# Mutating a minibinder against a PRTase-CE domain

A tryptophan sits on a loop near the target's N-terminus, among methionine and acidic side chains. The target is a PRTase-CE domain-containing protein from a marine sediment metagenome, and the binder is a 64-residue, two-helix design. All structures and outcomes here are predictions, untested by experiment.

Target: MRFRCASHLGDIFMWPKEYGQLVDRIADQLEALRKKQSFTGMVFRGQSGAALAYPLSARLHIPLICVRKQGEQSHGSDVEGPQANVRRFIILDDFIETGQTIKDLLKAMDDQNKWNKPSKHNKVRCSGIVLYAEGYSEYWSKKFFTYKKKKIPIHYWG

Starting binder: NAALEAELESILKQKHTVHMQIKALSKKADEGPSDEIYDQLYALKVILKDLRNAKWAVRDKLAQ

Backbone model:
Amino acid sequence: MRFRCASHLGDIFMWPKEYGQLVDRIADQLEALRKKQSFTGMVFRGQSGAALAYPLSARLHIPLICVRKQGEQSHGSDVEGPQANVRRFIILDDFIETGQTIKDLLKAMDDQNKWNKPSKHNKVRCSGIVLYAEGYSEYWSKKFFTYKKKKIPIHYWG
Amino acid sequence: NAALEAELESILKQKHTVHMQIKALSKKADEGPSDEIYDQLYALKVILKDLRNAKWAVRDKLAQ
Repeated sequence: MRFRCASHLGDIFMWPKEYGQLVDRIADQLEALRKKQSFTGMVFRGQSGAALAYPLSARLHIPLICVRKQGEQSHGSDVEGPQANVRRFIILDDFIETGQTIKDLLKAMDDQNKWNKPSKHNKVRCSGIVLYAEGYSEYWSKKFFTYKKKKIPIHYWG
Repeated sequence: NAALEAELESILKQKHTVHMQIKALSKKADEGPSDEIYDQLYALKVILKDLRNAKWAVRDKLAQ
């Protein structure tokens, strides 16, 4: 039976060896990034984020933070993560088109700081965005994502 | 190395072109799947896969 394969996840669905190689390459890049930056968590949403988040977490032993949008009029997203202090995190996703997914993830993490009121030392902050597919237009080569006047590095490792 | 950087840029431009073709054909497949559309989509995805591997081969050389 031939299944519908219309998403950017097509290579992952069709070629397990290529998927494994993608995970291996991004794992190597993350280990190199760790030497330059301190991060202790990886934030993702949806199947596009999950495709890298779970194998990378298992390989690198880095905790995950899963964000999903709660229902209408919620003050934030439903966020599930480790019962441990994550102070710095990276975002994992396939690509950036409009930037709305990235903004939603950053807002969800800001809302965690707002609601939980951690000490200044324990506030969560984004240190980078990791993309595993080629983006569209301005986000295939843009070095930074701007959020609330802060520049967040974008890593194109797809 | 200017030659390797130029090669990388060329690969990225080709990947973008193939990616846009895959996007257009994927929309058509969503409207009405067929063996013909799936064969065309598979061929484009193979080209994209080969371009991805070529990209990483160049990146590996640049890292040395």

That tryptophan, target W15, initially touched binder Y42, K45, V46 and K49. Each trial mutated the binder and was compared with the parent, the best design so far.

## Trial 1: M20Q, K45M, L48F

M20Q, K45M and L48F were predicted to improve binding greatly. On helix 2, M45 gave up lysine's hydrogen bond to the target C5 backbone and rested against C5 and M14, while F48 reached target D11. On helix 1, Q20 largely left target Y136. Greater nonpolar coverage may explain the gain, though no mutation was isolated. This became the parent.

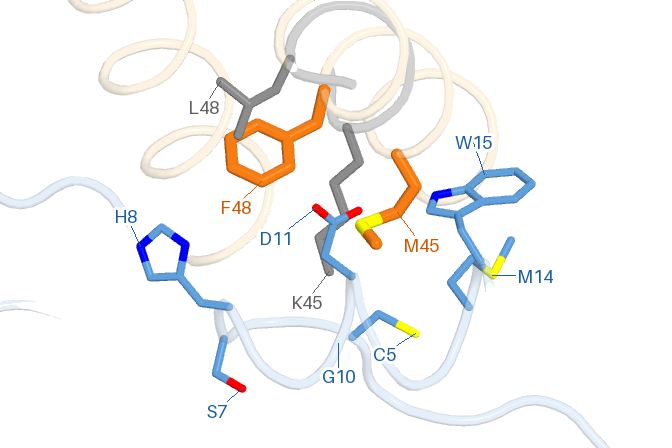
K45M and L48F near target C5, D11 and M14, with old side chains gray, new ones orange and target residues blue. Each close-up shows one of several predicted models, with close polar atoms joined by dashes; the text follows the consensus of the predictions, so the two can differ.

## Trial 2: H16R, H19Q, K55H, W56D

H16R, H19Q, K55H and W56D ranked worse. The pose shifted, and R16 formed a salt bridge with target E134 while H55 lost one. D56 paired with target R25 but surrendered tryptophan's broad contact with Q21, L22 and G158, possibly a poor exchange.

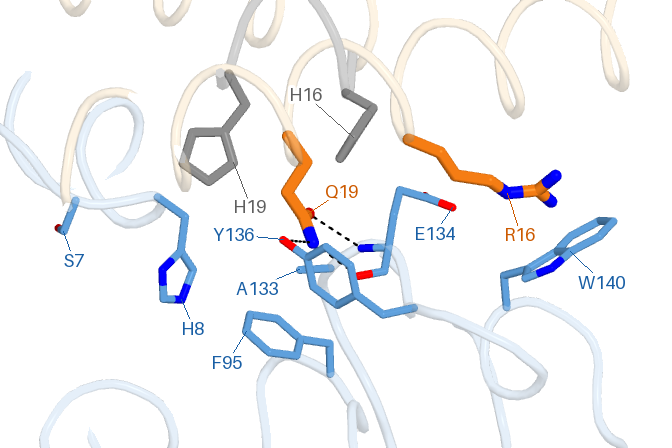
H19Q and H16R near target H8, E134, Y136 and W140.

## Trial 3: L12E, Y42L, F48W

Predicted binding was weaker with L12E, Y42L and F48W. W48 added target H8, but L42 left target M14 and W15 for F3. E12 placed an acid beside target E134, where repulsion may have contributed.

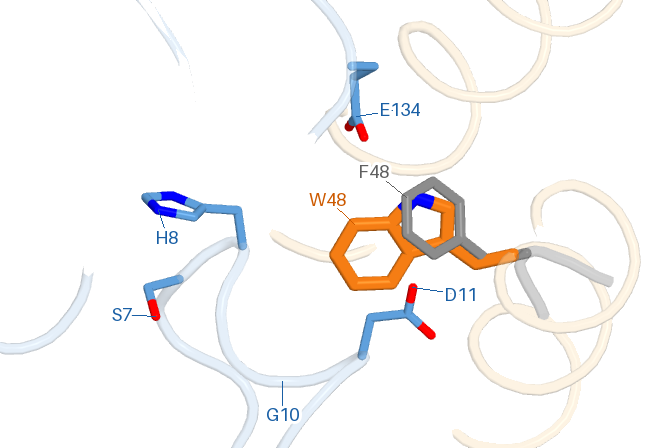
F48W near target H8 and D11.

## Trial 4: D30W, Y38E, D39E, W56F

D30W, Y38E, D39E and W56F came out behind in the prediction. Salt bridges from binder D30 and D39 to target R4 and R2 disappeared, although E38 picked up R4. The smaller ring of F56 retained only target R25, suggesting that tryptophan's breadth was useful.

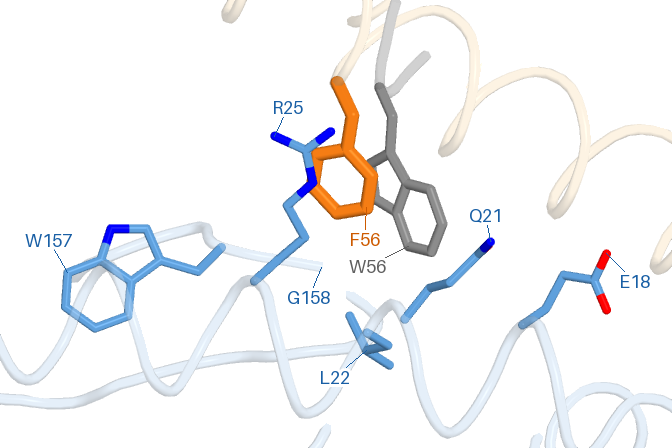
W56F near target Q21, L22, R25 and G158.

## Trial 5: M45H, F48V, K55L

M45H, F48V and K55L left predicted binding about the same. H45 kept target C5 and M14 and added a backbone hydrogen bond to C5, while V48 only grazed target D11. L55 lost the salt bridge to target E134, but binder R59 formed one, perhaps compensating. The parent was kept.

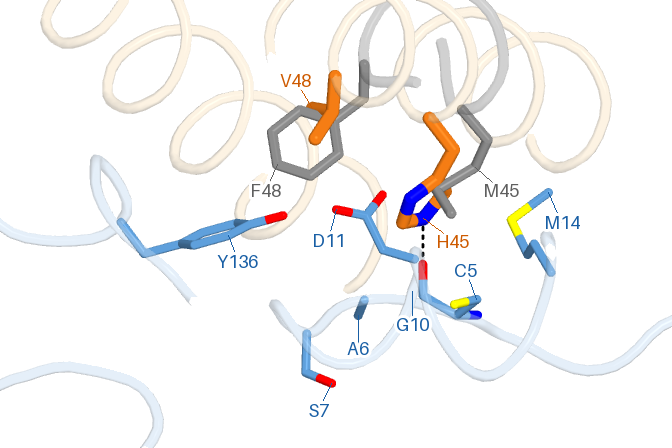
M45H and F48V near target C5, D11 and M14.

## Trial 6: R52E, R59F, D60S

R52E, R59F and D60S were computed to be strongly unfavorable. No reliable pose emerged, so new contacts could not be read. In the parent, R52 and D60 paired with target D11 and R25, and R59 bonded to the target's C-terminal backbone. An acid facing D11 is a plausible liability.

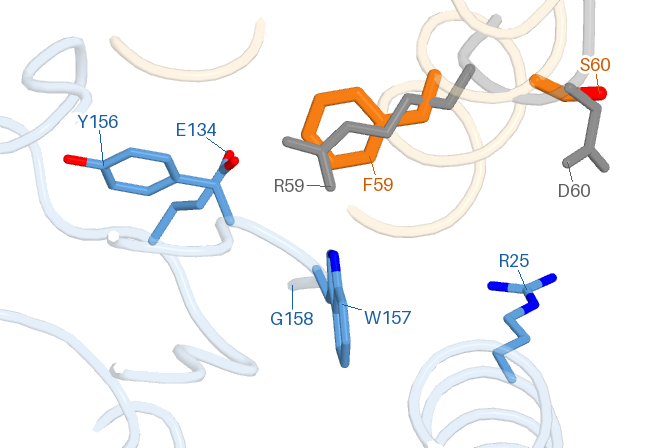
R59F and D60S near target R25, Y156 and G158.

## Trial 7: H19F, D39N, Y42D

H19F, D39N and Y42D ranked far worse. F19 lay against target S7 and H8, losing histidine's bond to the A6 backbone. D42 took over the salt bridge to target R2 from position 39 but abandoned M14 and W15, a nonpolar surface poorly suited to aspartate.

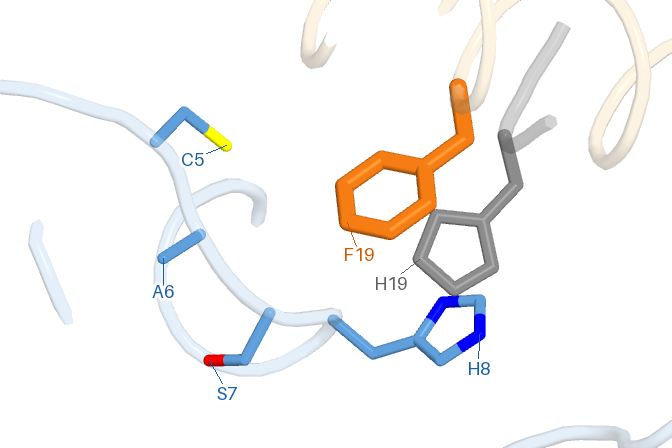
H19F near target A6, S7 and H8.

## Trial 8: Y42F, K49M, R59H

Y42F, K49M and R59H were predicted to impair binding severely. F42 and M49 kept their predecessors' partners, including target W15, while H59 lost the backbone bonds to target Y156 and G158. The pose shifted, and binder K15 lost its salt bridge to target E134. The contacts did not single out a cause.

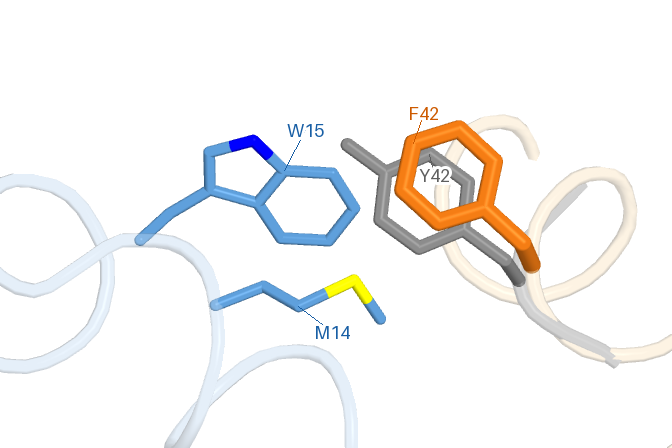
Y42F near target M14 and W15, with the old binder laid onto the new pose.

## Trial 9: N53L

N53L alone came out ahead in the prediction. Both side chains only skimmed target E18 and Q21, so direct contact did not explain the gain. Leucine favors helices more than asparagine does and may have steadied helix 2. Nearby, binder R52 gained a bond to the target Y132 backbone. L53 was carried forward.

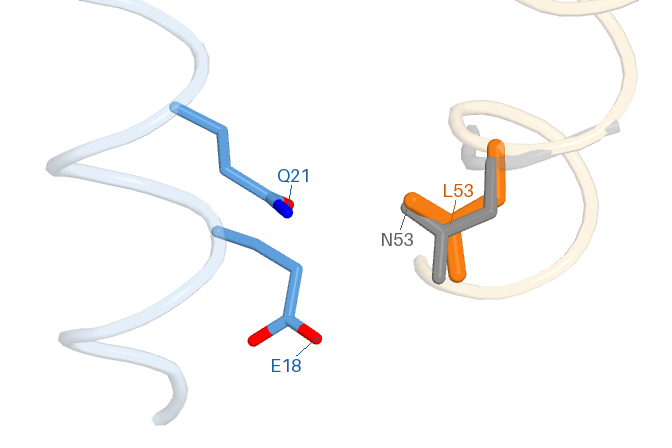
N53L near target E18 and Q21.

## Trial 10: D35E, F48W, R52Q, R59Y

With D35E, F48W, R52Q and R59Y, predicted binding weakened. Neutral Q52 lost the salt bridge to target D11, Y59 lost the C-terminal backbone bonds, and E35 lost touch with target R2. W48 again reached target H8, apparently without offsetting these losses.

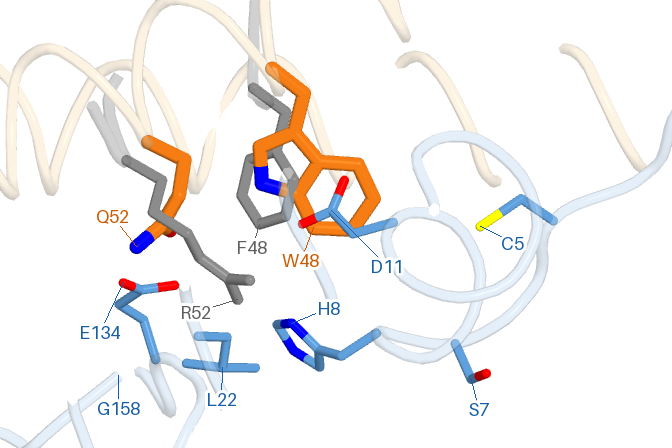
F48W and R52Q near target H8, D11 and E134.

## Trial 11: Y38M, R52Y, L53F, R59K

Y38M, R52Y, L53F and R59K fell far behind in the prediction. M38 moved from target R2 to F3, F53 settled against target E18 and Q21, and K59 preserved arginine's backbone bonds. Y52 kept the bond to target Y132 but lost the D11 salt bridge, again pointing to a role for positive charge there.

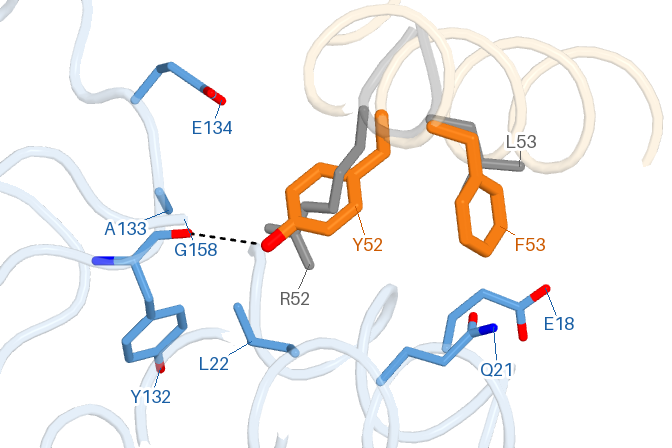
R52Y and L53F near target E18, Q21 and Y132.

## Trial 12: K15F, D39S, M45P, L53N

K15F, D39S, M45P and L53N were computed to be highly unfavorable. F15 and S39 lost salt bridges to target E134 and R2, and N53 undid an earlier gain. P45 left target C5 and G10 and, lacking a backbone NH, probably strained helix 2.

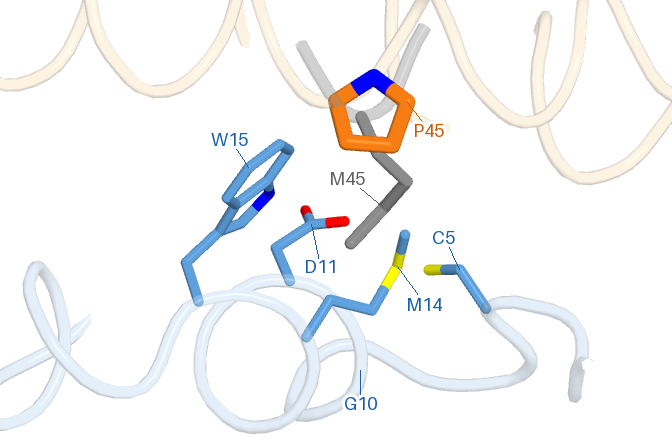
M45P near target C5, G10, M14 and W15.

## Trial 13: K15I

K15I alone ranked worse. Lysine, on helix 1, had lain along target E134 and paired with its carboxylate, whereas isoleucine made only glancing contact with E134 and G135. Both reach and charge probably mattered.

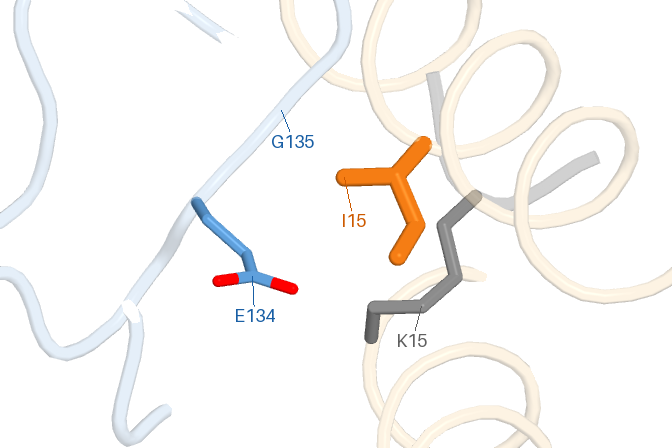
K15I near target E134 and G135.

## Trial 14: L12I, H19F, P33G, R52K

Predicted binding was stronger with L12I, H19F, P33G and R52K. I12 moved from target E134 to W140, F19 covered target S7 and H8, and K52 preserved the D11 salt bridge. G33, in the connecting loop, may have let the helices adjust, as binder L41 and Y42 gained target F3. Credit could not be divided, but H19F's presence here suggested that trial 7 had suffered from its other mutations. This became the parent.

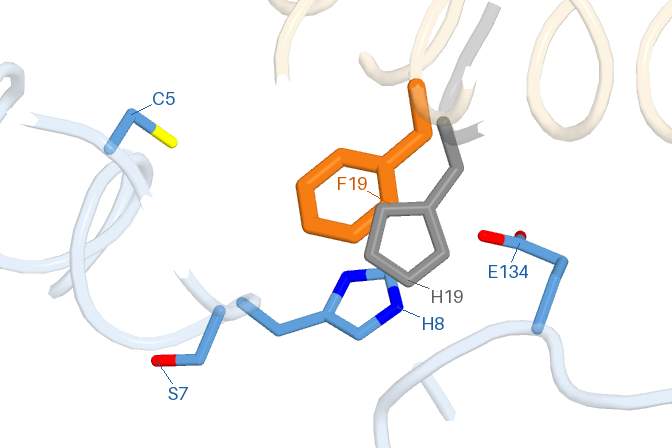
H19F near target C5, S7 and H8.

## Trial 15: R59N

R59N made little difference to predicted binding. The shorter asparagine lost the backbone bonds to target Y156 and G158, so these appeared dispensable in this parent. R59 was retained.

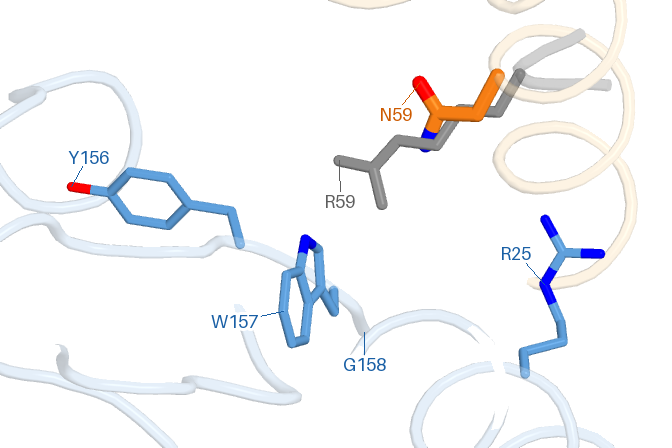
R59N near target R25, Y156 and G158.

## Trial 16: F19L, M45L, F48W

F19L, M45L and F48W were predicted to impair binding. L19 and W48 reached toward target E134, while L45 traded target F3 and M14 for H8, G10, D11 and W15. Binder I22 and S26 lost contacts with target C5. Loosening the hold on that N-terminal loop may have outweighed the new contacts.

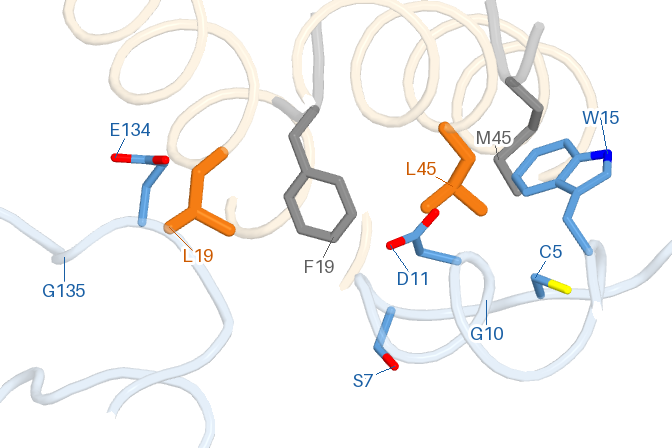
M45L and F19L near target C5, D11, W15 and E134.

## The resulting design

The design from trial 14 was best overall and ranked far better than the start, with a confidently predicted interface. It carried L12I, H19F, M20Q, P33G, K45M, L48F, R52K and N53L.

Final binder: NAALEAELESIIKQKHTVFQQIKALSKKADEGGSDEIYDQLYALMVIFKDLKLAKWAVRDKLAQ

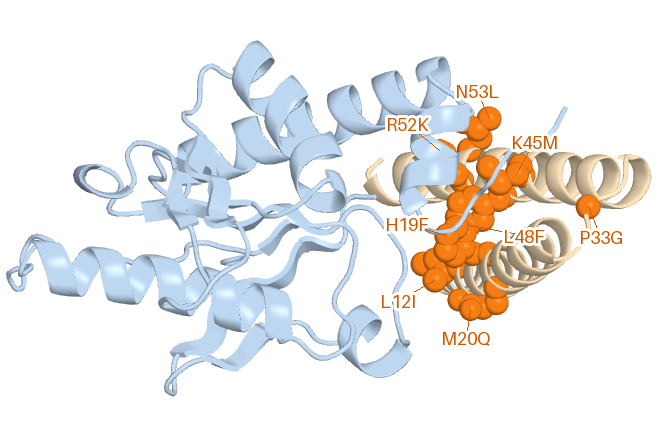
The final complex, with the target pale blue, the binder pale orange and side chains that differ from the start as orange spheres.

## What this target wants

The predictions favor nonpolar coverage of target F3, C5, M14 and W15, supplied by binder L41, Y42, M45 and V46. They also favor a broad ring at binder 56 against target Q21, L22 and R25, and accommodate F19 against target S7 and H8. Leucine was preferred to asparagine at binder 53 despite little contact.

Around these patches, the predictions favor complementary charge: binder K15 for target E134, lysine or arginine at 52 for target D11, and probably D30 and D60 for target R4 and R25. Binder positions 55 and 59 appeared more tolerant.

The changes to avoid are removing the positive charge at 15 or 52, placing aspartate at 42 or proline at 45, and shrinking W56. Tryptophan at 48 appeared only in designs that ranked worse. Apart from K15I, these warnings rest on combined mutations and remain inferences.